Designing a minibinder against a bacterial Swt1-like HEPN domain-containing protein

A phenylalanine on a target helix sits at the center of this site, surrounded by several side chains of the starting design, a 71-residue helical minibinder. The target is a bacterial Swt1-like HEPN domain-containing protein. All structures and binding outcomes described here are computed, not measured.

Target sequence: MAITNHERVGKALELLKTGLLPFIERELKAKYGNGWAFEVKDILSDTRLGASKGESLLDVAASLVVMDRKWGEVFRQILGKSERSLVNELVTVRNAWAHQEPFSSDDAYRALDSAGRLLSAVSAAQADDVEKMKMELLRVRFDEQARSEKRKSASTAIESGVTGNLKPWREVVMPHADVASGRYQ

Starting binder: SELSEEELEDKIFEYFSKKHPKLYNIAHELLEFLKYYYPEDVEEFRKELAEVFEEYKEIEREEREEKKKKQ

Co-folded model of the target and the binder:
């Protein structure tokens, strides 16, 4: 069964939520002690997320907002500038996903890569799951690119004699892939 | 037709890096994932790549033959 790039991004966002939650809770507890849950609620009440009744870290958007709002006080001490950039980028990805915006295979791969890098930075086991999803999507990108490059070769041939038949290919041996299932959704 | 795996890979890498650089980059990254996560599938990927390489070379040969007919 084929899945769309929007579905791939959605699955990656769920893995991101699952992997970030224990890290965020641990670090907020270390900083604020028993008051950490009120800090989360306070942050989310001040944002558009708080108005939605989703005032917990069970939403990946809430997790990312908490990390960004508490960066200076908490997360800067553990993570670096590149990880803050990943957090901000992933908010944009999540918003695009929530608004049902389409994802090209390149866009989806970038989103998976960013999620995987952030998960690795917090030592979340879900980073391995995202890496496997990246490999699966690399196969989709390979097949799409190989078909596109073959189609370009056929287009540049003298139109009088070249059979333009698309066939997926890649640099290293894999079974011939079926046509990639991922497209814009 | 019986190039060593290393000789074939070098030839394929040289071809694609020059004529299909975006595909080369994607395929190189895929190879690195396979080596790390699924090393048992690397040889099958090399065989598929050899098949695709030969297909692209055949298209180029057909293009040259069509140009000769035009002249």
């Amino acid at each position: 069964m084929a899945i769309t790039n929007h579905e791939r991004v959605g699955k990656a966002l769920e893995l991101l939520k699952t992997g970030l939650l224990p890290f965020i809770e641990r670090e907020l507890k270390a900083k604020y002690g028993n008051g950490w849950a009120f800090e989360v609620k306070d942050i989310l009440s001040d944002t558009r997320l708080g108005a939605s009744k989703g005032e917990s870290l069970l939403d990946v958007a809430a997790s990312l907002v908490v990390m960004d709002r508490k960066w200076g006080e908490v997360f800067r001490q553990i993570l670096g500038k590149s990880e803050r950039s990943l957090v901000n980028e992933l908010v944009t990805v999540r918003n695009a996903w929530a608004h049902q915006e389409p994802f090209s295979s390149d866009d989806a791969y970038r989103a998976l890569d960013s999620a995987g890098r952030l998960l690795s930075a917090v030592s979340a086991a879900q980073a391995d799951d995202v890496e496997k999803m990246k490999m699966e999507l690399l196969r989709v990108r390979f097949d799409e690119q190989a078909r596109s490059e073959k189609r370009k070769s056929a287009s540049t041939a003298i139109e009088s004699g070249v059979t333009g038949n698309l066939k997926p290919w890649r640099e290293v041996v894999m079974p011939h892939a079926d046509v990639a299932s991922g497209r814009y959704q | 037709s019986e190039l060593s795996e290393e000789e074939l890979e070098d030839k394929i890498f040289e071809y694609f890096s020059k004529k299909h650089p975006k595909l080369y980059n994607i395929a190189h990254e895929l190879l690195e994932f396979l080596k790390y996560y699924y090393p048992e599938d690397v040889e099958e990927f090399r065989k598929e790549l050899a098949e695709v390489f030969e297909e692209y070379k055949e298209i180029e040969r057909e293009e040259r033959e069509e140009k000769k007919k035009k002249q």

That phenylalanine is F142. Binder helix 2 lies along it and the neighboring target residues M135 and L138, while helix 3 reaches toward K150 and S153. Each trial is compared with the parent sequence, the best design up to that point. Substitutions are always in the binder.

Trial 1. What do E44R and Y56L, both in helix 3, do to the starting design?

Result: They are predicted to stabilize the complex, and the variant becomes the parent sequence. L56 still rests against the target's E149 and K150 but lacks tyrosine's hydrogen bonds to the backbone of A146 and K150. Position 44 has no lasting contact either way. The binder resettles, bringing its V52 against target A146, and neither substitution can be credited alone.

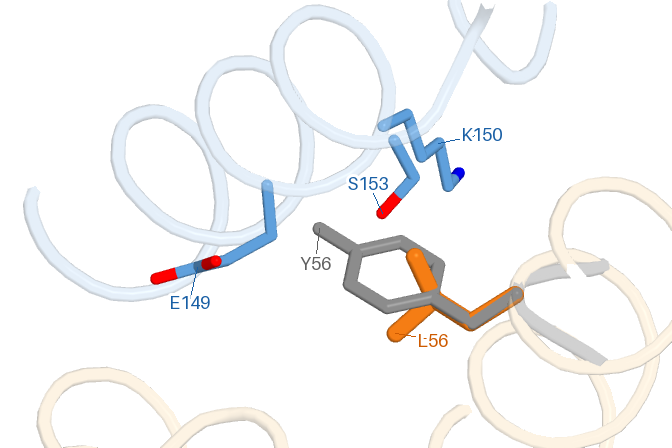
Y56L beside target E149, K150 and S153, with the old side chain gray, the new one orange and target residues blue. Here and below, any dashes link polar atoms that lie close in one sampled model; the text counts only contacts that most of the models share.

Trial 2. How does the binder respond to K22T in helix 2 and D41F in helix 3?

Result: Predicted binding is much weaker. In the parent sequence, K22 lies against target Q145 and D41 has no regular partner. Short, branched threonine may suit the helix poorly, but the variant cannot be placed reliably, so the cause is uncertain.

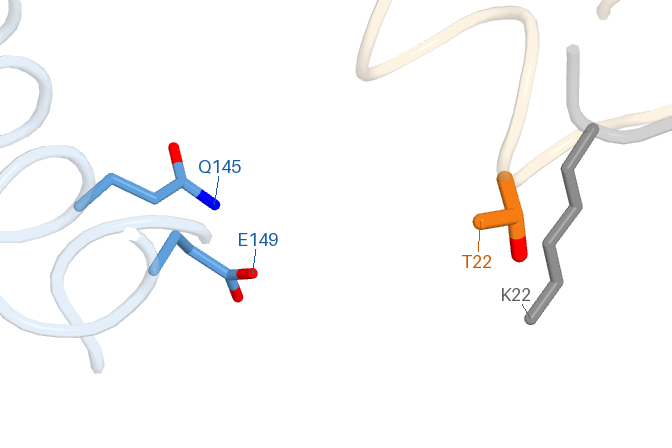
K22T near target Q145 and E149.

Trial 3. What happens with two new tyrosines, E29Y in helix 2 and F45Y in helix 3?

Result: The variant is a far poorer predicted binder. E29 had hydrogen-bonded to target Y109 and touched L138, while F45 had rested on F142. No dependable binding geometry emerges. Both side chains may fit their sites too closely to accept tyrosine.

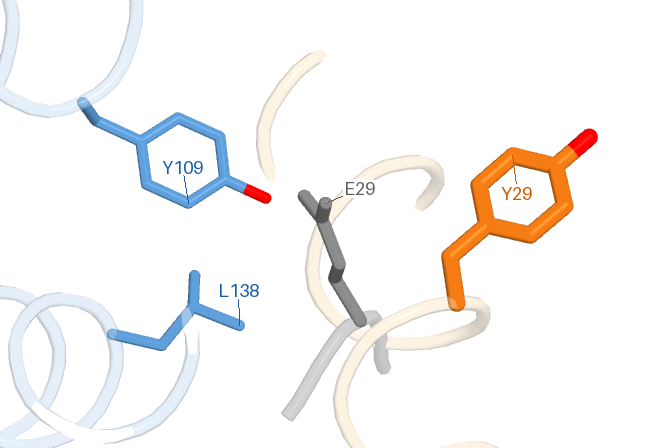
E29Y near target Y109 and L138.

Trial 4. What comes of Y38M, in the loop after helix 2, with E63A in helix 3?

Result: Predicted binding is stronger, and both substitutions enter the parent sequence. Flexible M38 keeps tyrosine's nonpolar contact with target M135. A63 grazes S153, A154 and A157, where glutamate had no stable contact. As the binder adjusts, its K22 regains a salt bridge to D106 that was lost in trial 1, and its F33 reaches K134. The gain may come from this overall fit.

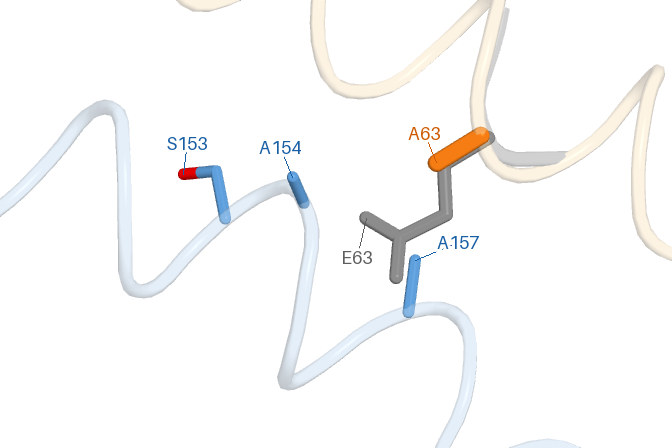
E63A near target S153, A154 and A157.

Trial 5. What is the effect of E29Q together with A63L?

Result: The pair is predicted to destabilize the complex. Q29 still touches target L138 but loses the hydrogen bond to Y109, plausibly because a neutral amide is a weaker acceptor than a carboxylate. L63 meets A154, while the binder's K22 separates from D106. New contacts with E159, L166 and K167 apparently do not compensate.

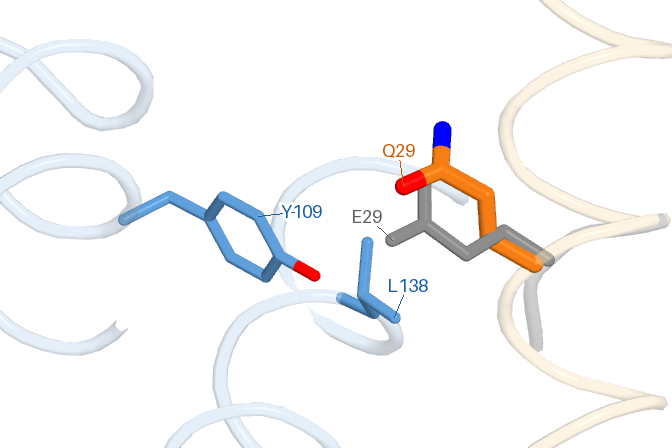
E29Q near target Y109 and L138.

Trial 6. How do Y37K in helix 2 and E48V in helix 3 fare?

Result: The variant is a poorer predicted binder. Y37 had hydrogen-bonded to target D128 and covered E131 and M135, whereas K37 only brushes E131. V48 touches F142 and removes a like-charge approach to D143, but gives up glutamate's salt bridge with R139. Either loss could be responsible.

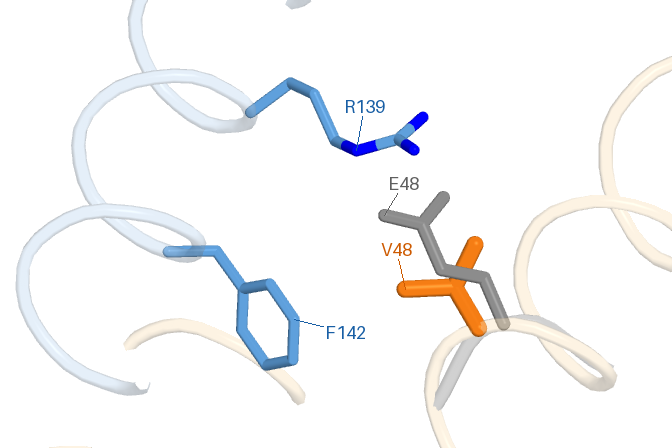
E48V near target R139 and F142.

Trial 7. What follows from F45M and A63W in helix 3?

Result: Predicted binding is far weaker. F45 had lain against target F142, while M45 only skims R139, so an aromatic pairing at the center disappears. Bulky W63 contacts A154, but the binder's I59 leaves S153. The lost ring, the added bulk or both may be at fault.

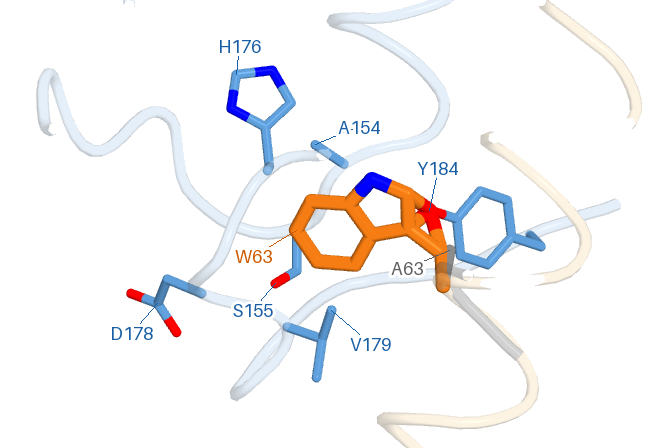
A63W near target A154, S155 and H176.

Trial 8. What do two glutamines in helix 2, A27Q and L30Q, do?

Result: They are predicted to destabilize the complex severely. A27 had sat against target F142, and L30 against L138 and R139. The variant has no trustworthy modelled placement, but burying polar amides against this largely nonpolar patch is probably costly.

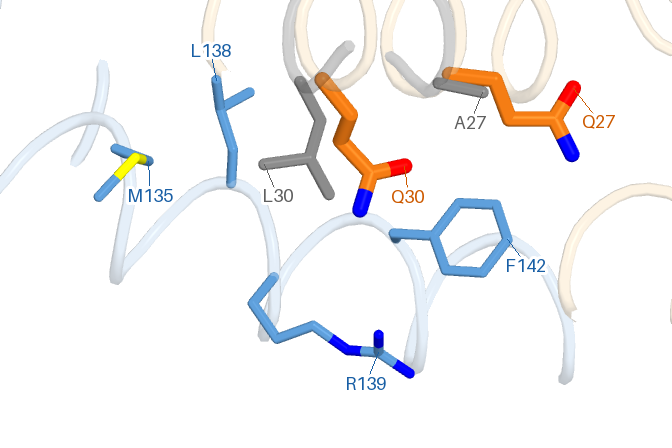
L30Q and A27Q near target M135, L138, R139 and F142.

Trial 9. How does L23Y in helix 2 combine with Q71Y at the C-terminus?

Result: Predicted binding is weaker. Y23 touches the same target residues as leucine: F142, Q145, A146 and E149. Position 71 stays free of steady contacts. The binder's L30 gains contact with F142 while V52 loses it, which hints that the larger ring at 23 disturbs the central fit.

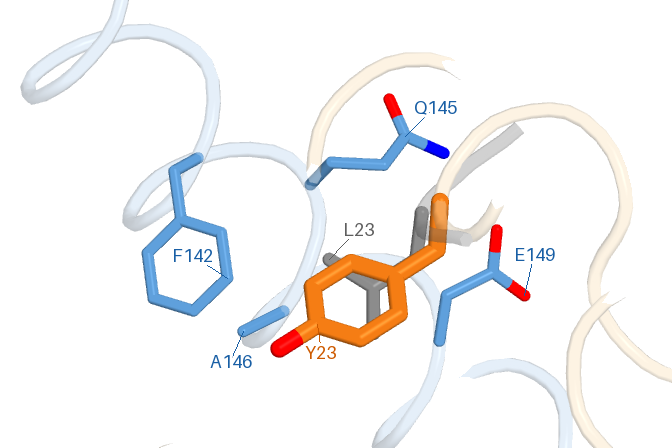
L23Y among target F142, Q145, A146 and E149.

Trial 10. What about N25D in helix 2 with L56Y, which restores the original tyrosine?

Result: Predicted binding is about the same, and the parent sequence is kept. Y56 recovers a hydrogen bond to the backbone of target A146 and still lies against E149 and K150. Position 25 has no consistent partner before or after. In this setting, either leucine or tyrosine seems acceptable at 56.

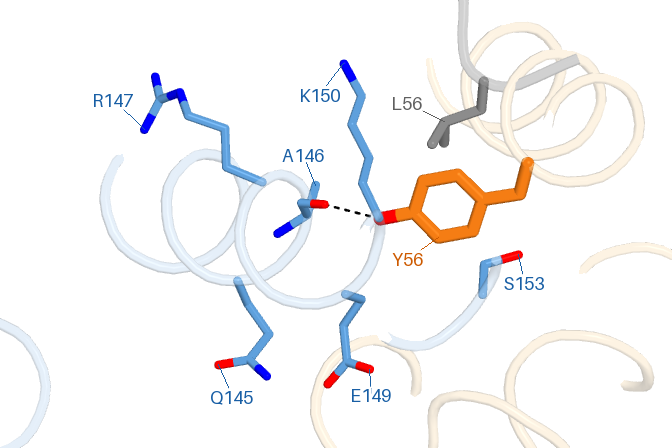
L56Y near target A146, E149 and K150.

Trial 11. What changes with L30Y in helix 2 and E62L in helix 3?

Result: The variant is a better predicted binder and becomes the parent sequence. Y30 retains leucine's contacts with target L138 and R139 and also extends to M135. Position 62 makes no persistent contact in either form. Fuller coverage of the nonpolar patch is the likelier explanation, although L62 may contribute indirectly.

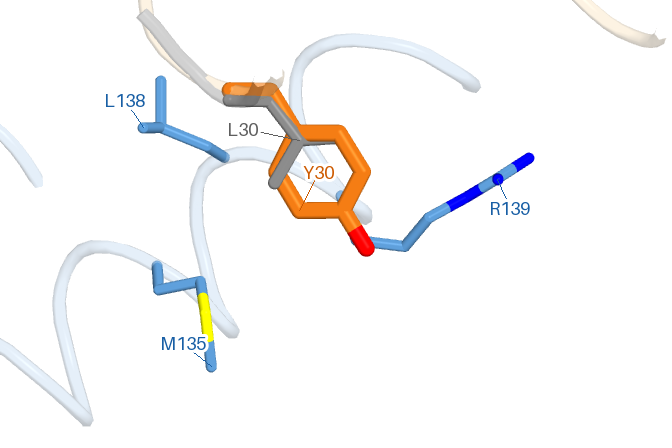
L30Y against target M135, L138 and R139.

Trial 12. How do Y37K and E48V behave in this parent sequence?

Result: The pair is predicted to destabilize the complex again. The binder adopts a different orientation, with K37 forming a salt bridge to target E131. That replaces tyrosine's hydrogen bond to D128 and its contacts with K132 and M135. V48 again trades R139 for F142. The new ion pair appears insufficient to cover these losses.

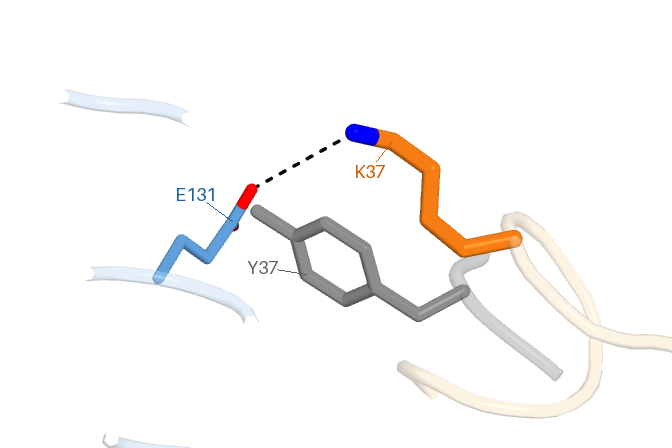
Y37K beside target E131.

Trial 13. What do the neighboring substitutions K22R and L23F bring?

Result: Predicted binding is much weaker. R22 keeps the salt bridge with target D106 and adds a hydrogen bond to Q145, but approaches the positive R141. F23 keeps leucine's partners, yet V52 leaves F142, as it does with Y23. The binder's Y37 and E60 also lose hydrogen bonds to D128 and S153. Charge repulsion and crowding are both plausible causes.

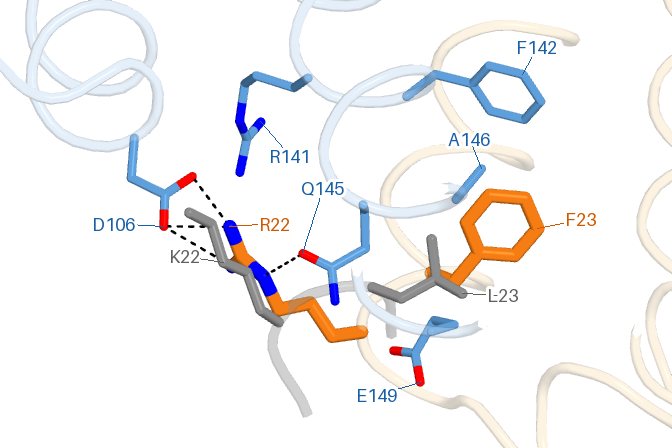
L23F and K22R near target D106, R141, F142 and Q145.

Trial 14. What happens when E29K accompanies Y30W?

Result: This is a far poorer predicted binder. K29 touches target L138 but cannot accept a hydrogen bond from Y109. W30 reaches the same residues as tyrosine, while the binder's Y37 loses D128 and M135. The missing acceptor may matter, or the larger ring may displace helix 2.

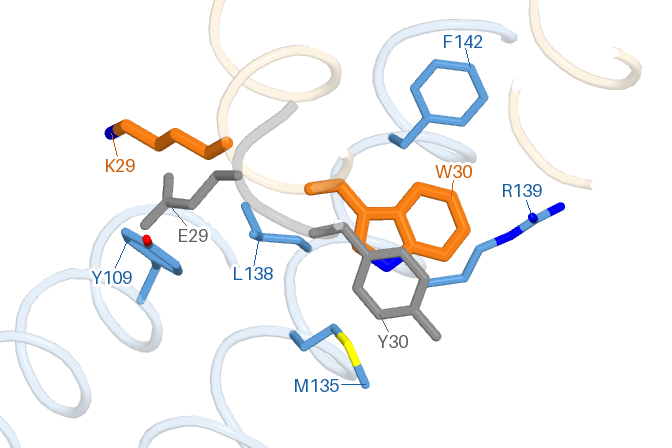
Y30W and E29K near target Y109, M135, L138 and R139.

Trial 15. What is the effect of A50E and K57L in helix 3?

Result: Predicted binding is essentially unchanged, so neither is retained. E50 touches target W169 and forms a backbone hydrogen bond with it, where alanine had no steady contact. L57 lies against W169, which lysine had only grazed. Meanwhile the binder's M38 loses M135. Contacts with this target loop may add little, or that loss may offset them.

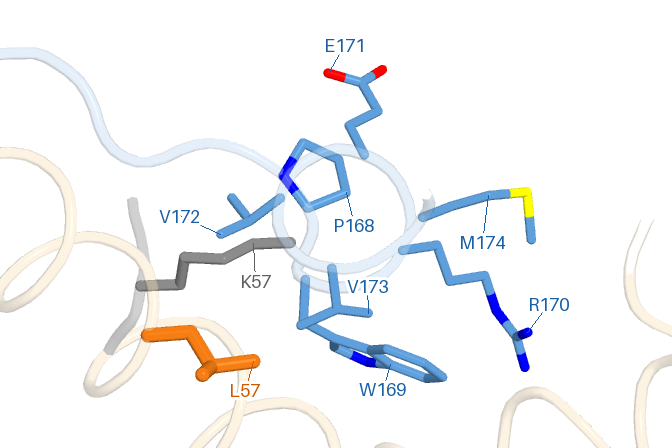
K57L near target P168, W169 and E171.

Trial 16. How does E48V fare with K69E, near the end of helix 3?

Result: The variant is a comparable predicted binder, and the parent sequence stands. V48 lightly touches target R139 and F142, losing both the salt bridge and the repulsion from D143, which may roughly cancel. Position 69 has no lasting contact. This points to Y37K as the likelier liability in trials 6 and 12.

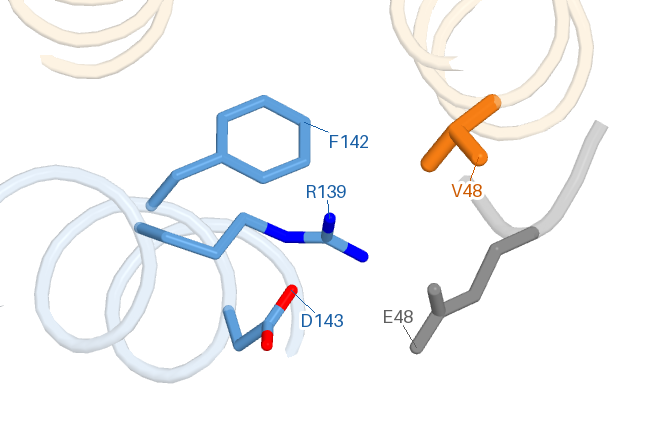
E48V near target R139, F142 and D143.

Trial 17. What do Y15F in helix 1 and A50K in helix 3 do?

Result: The pair is predicted neither to stabilize nor to destabilize the complex appreciably, and is not carried forward. F15 loses tyrosine's contact with target W169, and K50, like alanine, finds no regular partner. The W169 loop again seems peripheral.

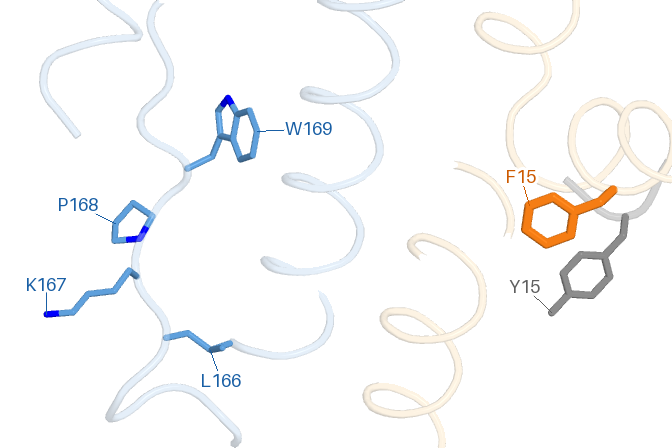
Y15F near target K167, P168 and W169.

Trial 18. What follows from restoring two starting residues with Y30L and L56Y?

Result: Predicted binding is far weaker. L30 keeps target L138 and R139 but no longer reaches M135. Y56 regains its hydrogen bond to the A146 backbone, while the binder's V52 leaves F142 and E60 loses its hydrogen bond to S153. Since L56Y is tolerated in trial 10, losing Y30 probably matters more, though the two may interact.

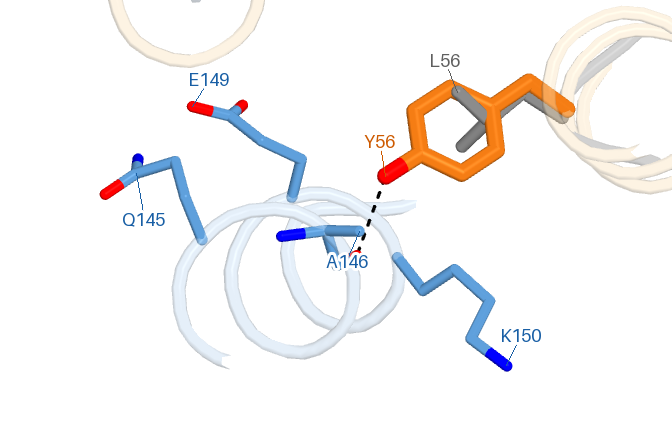
L56Y near target Q145, A146, E149 and K150.

The best design is the one from trial 11. It carries L30Y, Y38M, E44R, Y56L, E62L and E63A and is a far better predicted binder than the starting design, with a confidently modelled interface.

Final binder: SELSEEELEDKIFEYFSKKHPKLYNIAHEYLEFLKYYMPEDVERFRKELAEVFEELKEIERLAREEKKKKQ

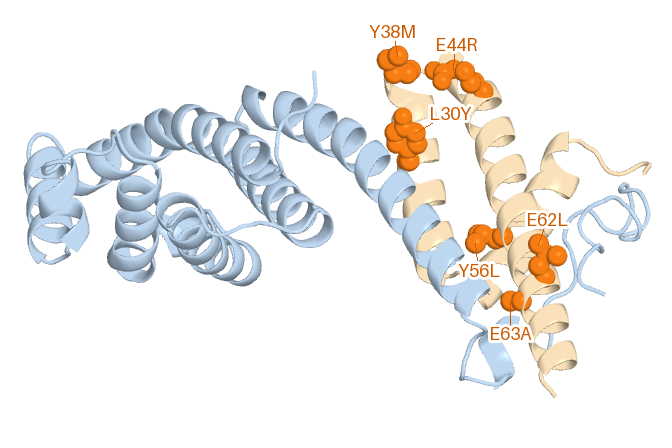
The final complex, with the target pale blue, the binder pale orange and side chains that differ from the start as orange spheres.

What does this target want from a binder? With the caution that every trial changes two positions, the predictions favor close nonpolar coverage of F142 by the binder's L23, I26, A27, F45, L49 and V52. Beside this core, they favor the aromatic Y30, F33 and Y37 over the target's M135 patch, with methionine at 38. At the other end, binder L56 and I59 lie along target K150, with a small residue at 63.

Around the rim, the favored designs pair binder K22 with target D106, E29 with Y109, and Y37 with D128. The salt bridge from binder E48 and contacts with the target's W169 loop appear optional. The predictions argue against aromatic rings at 23, glutamines at 27 and 30, tryptophan at 30, lysine at 37, bulk at 63, and replacing K22, E29 or F45.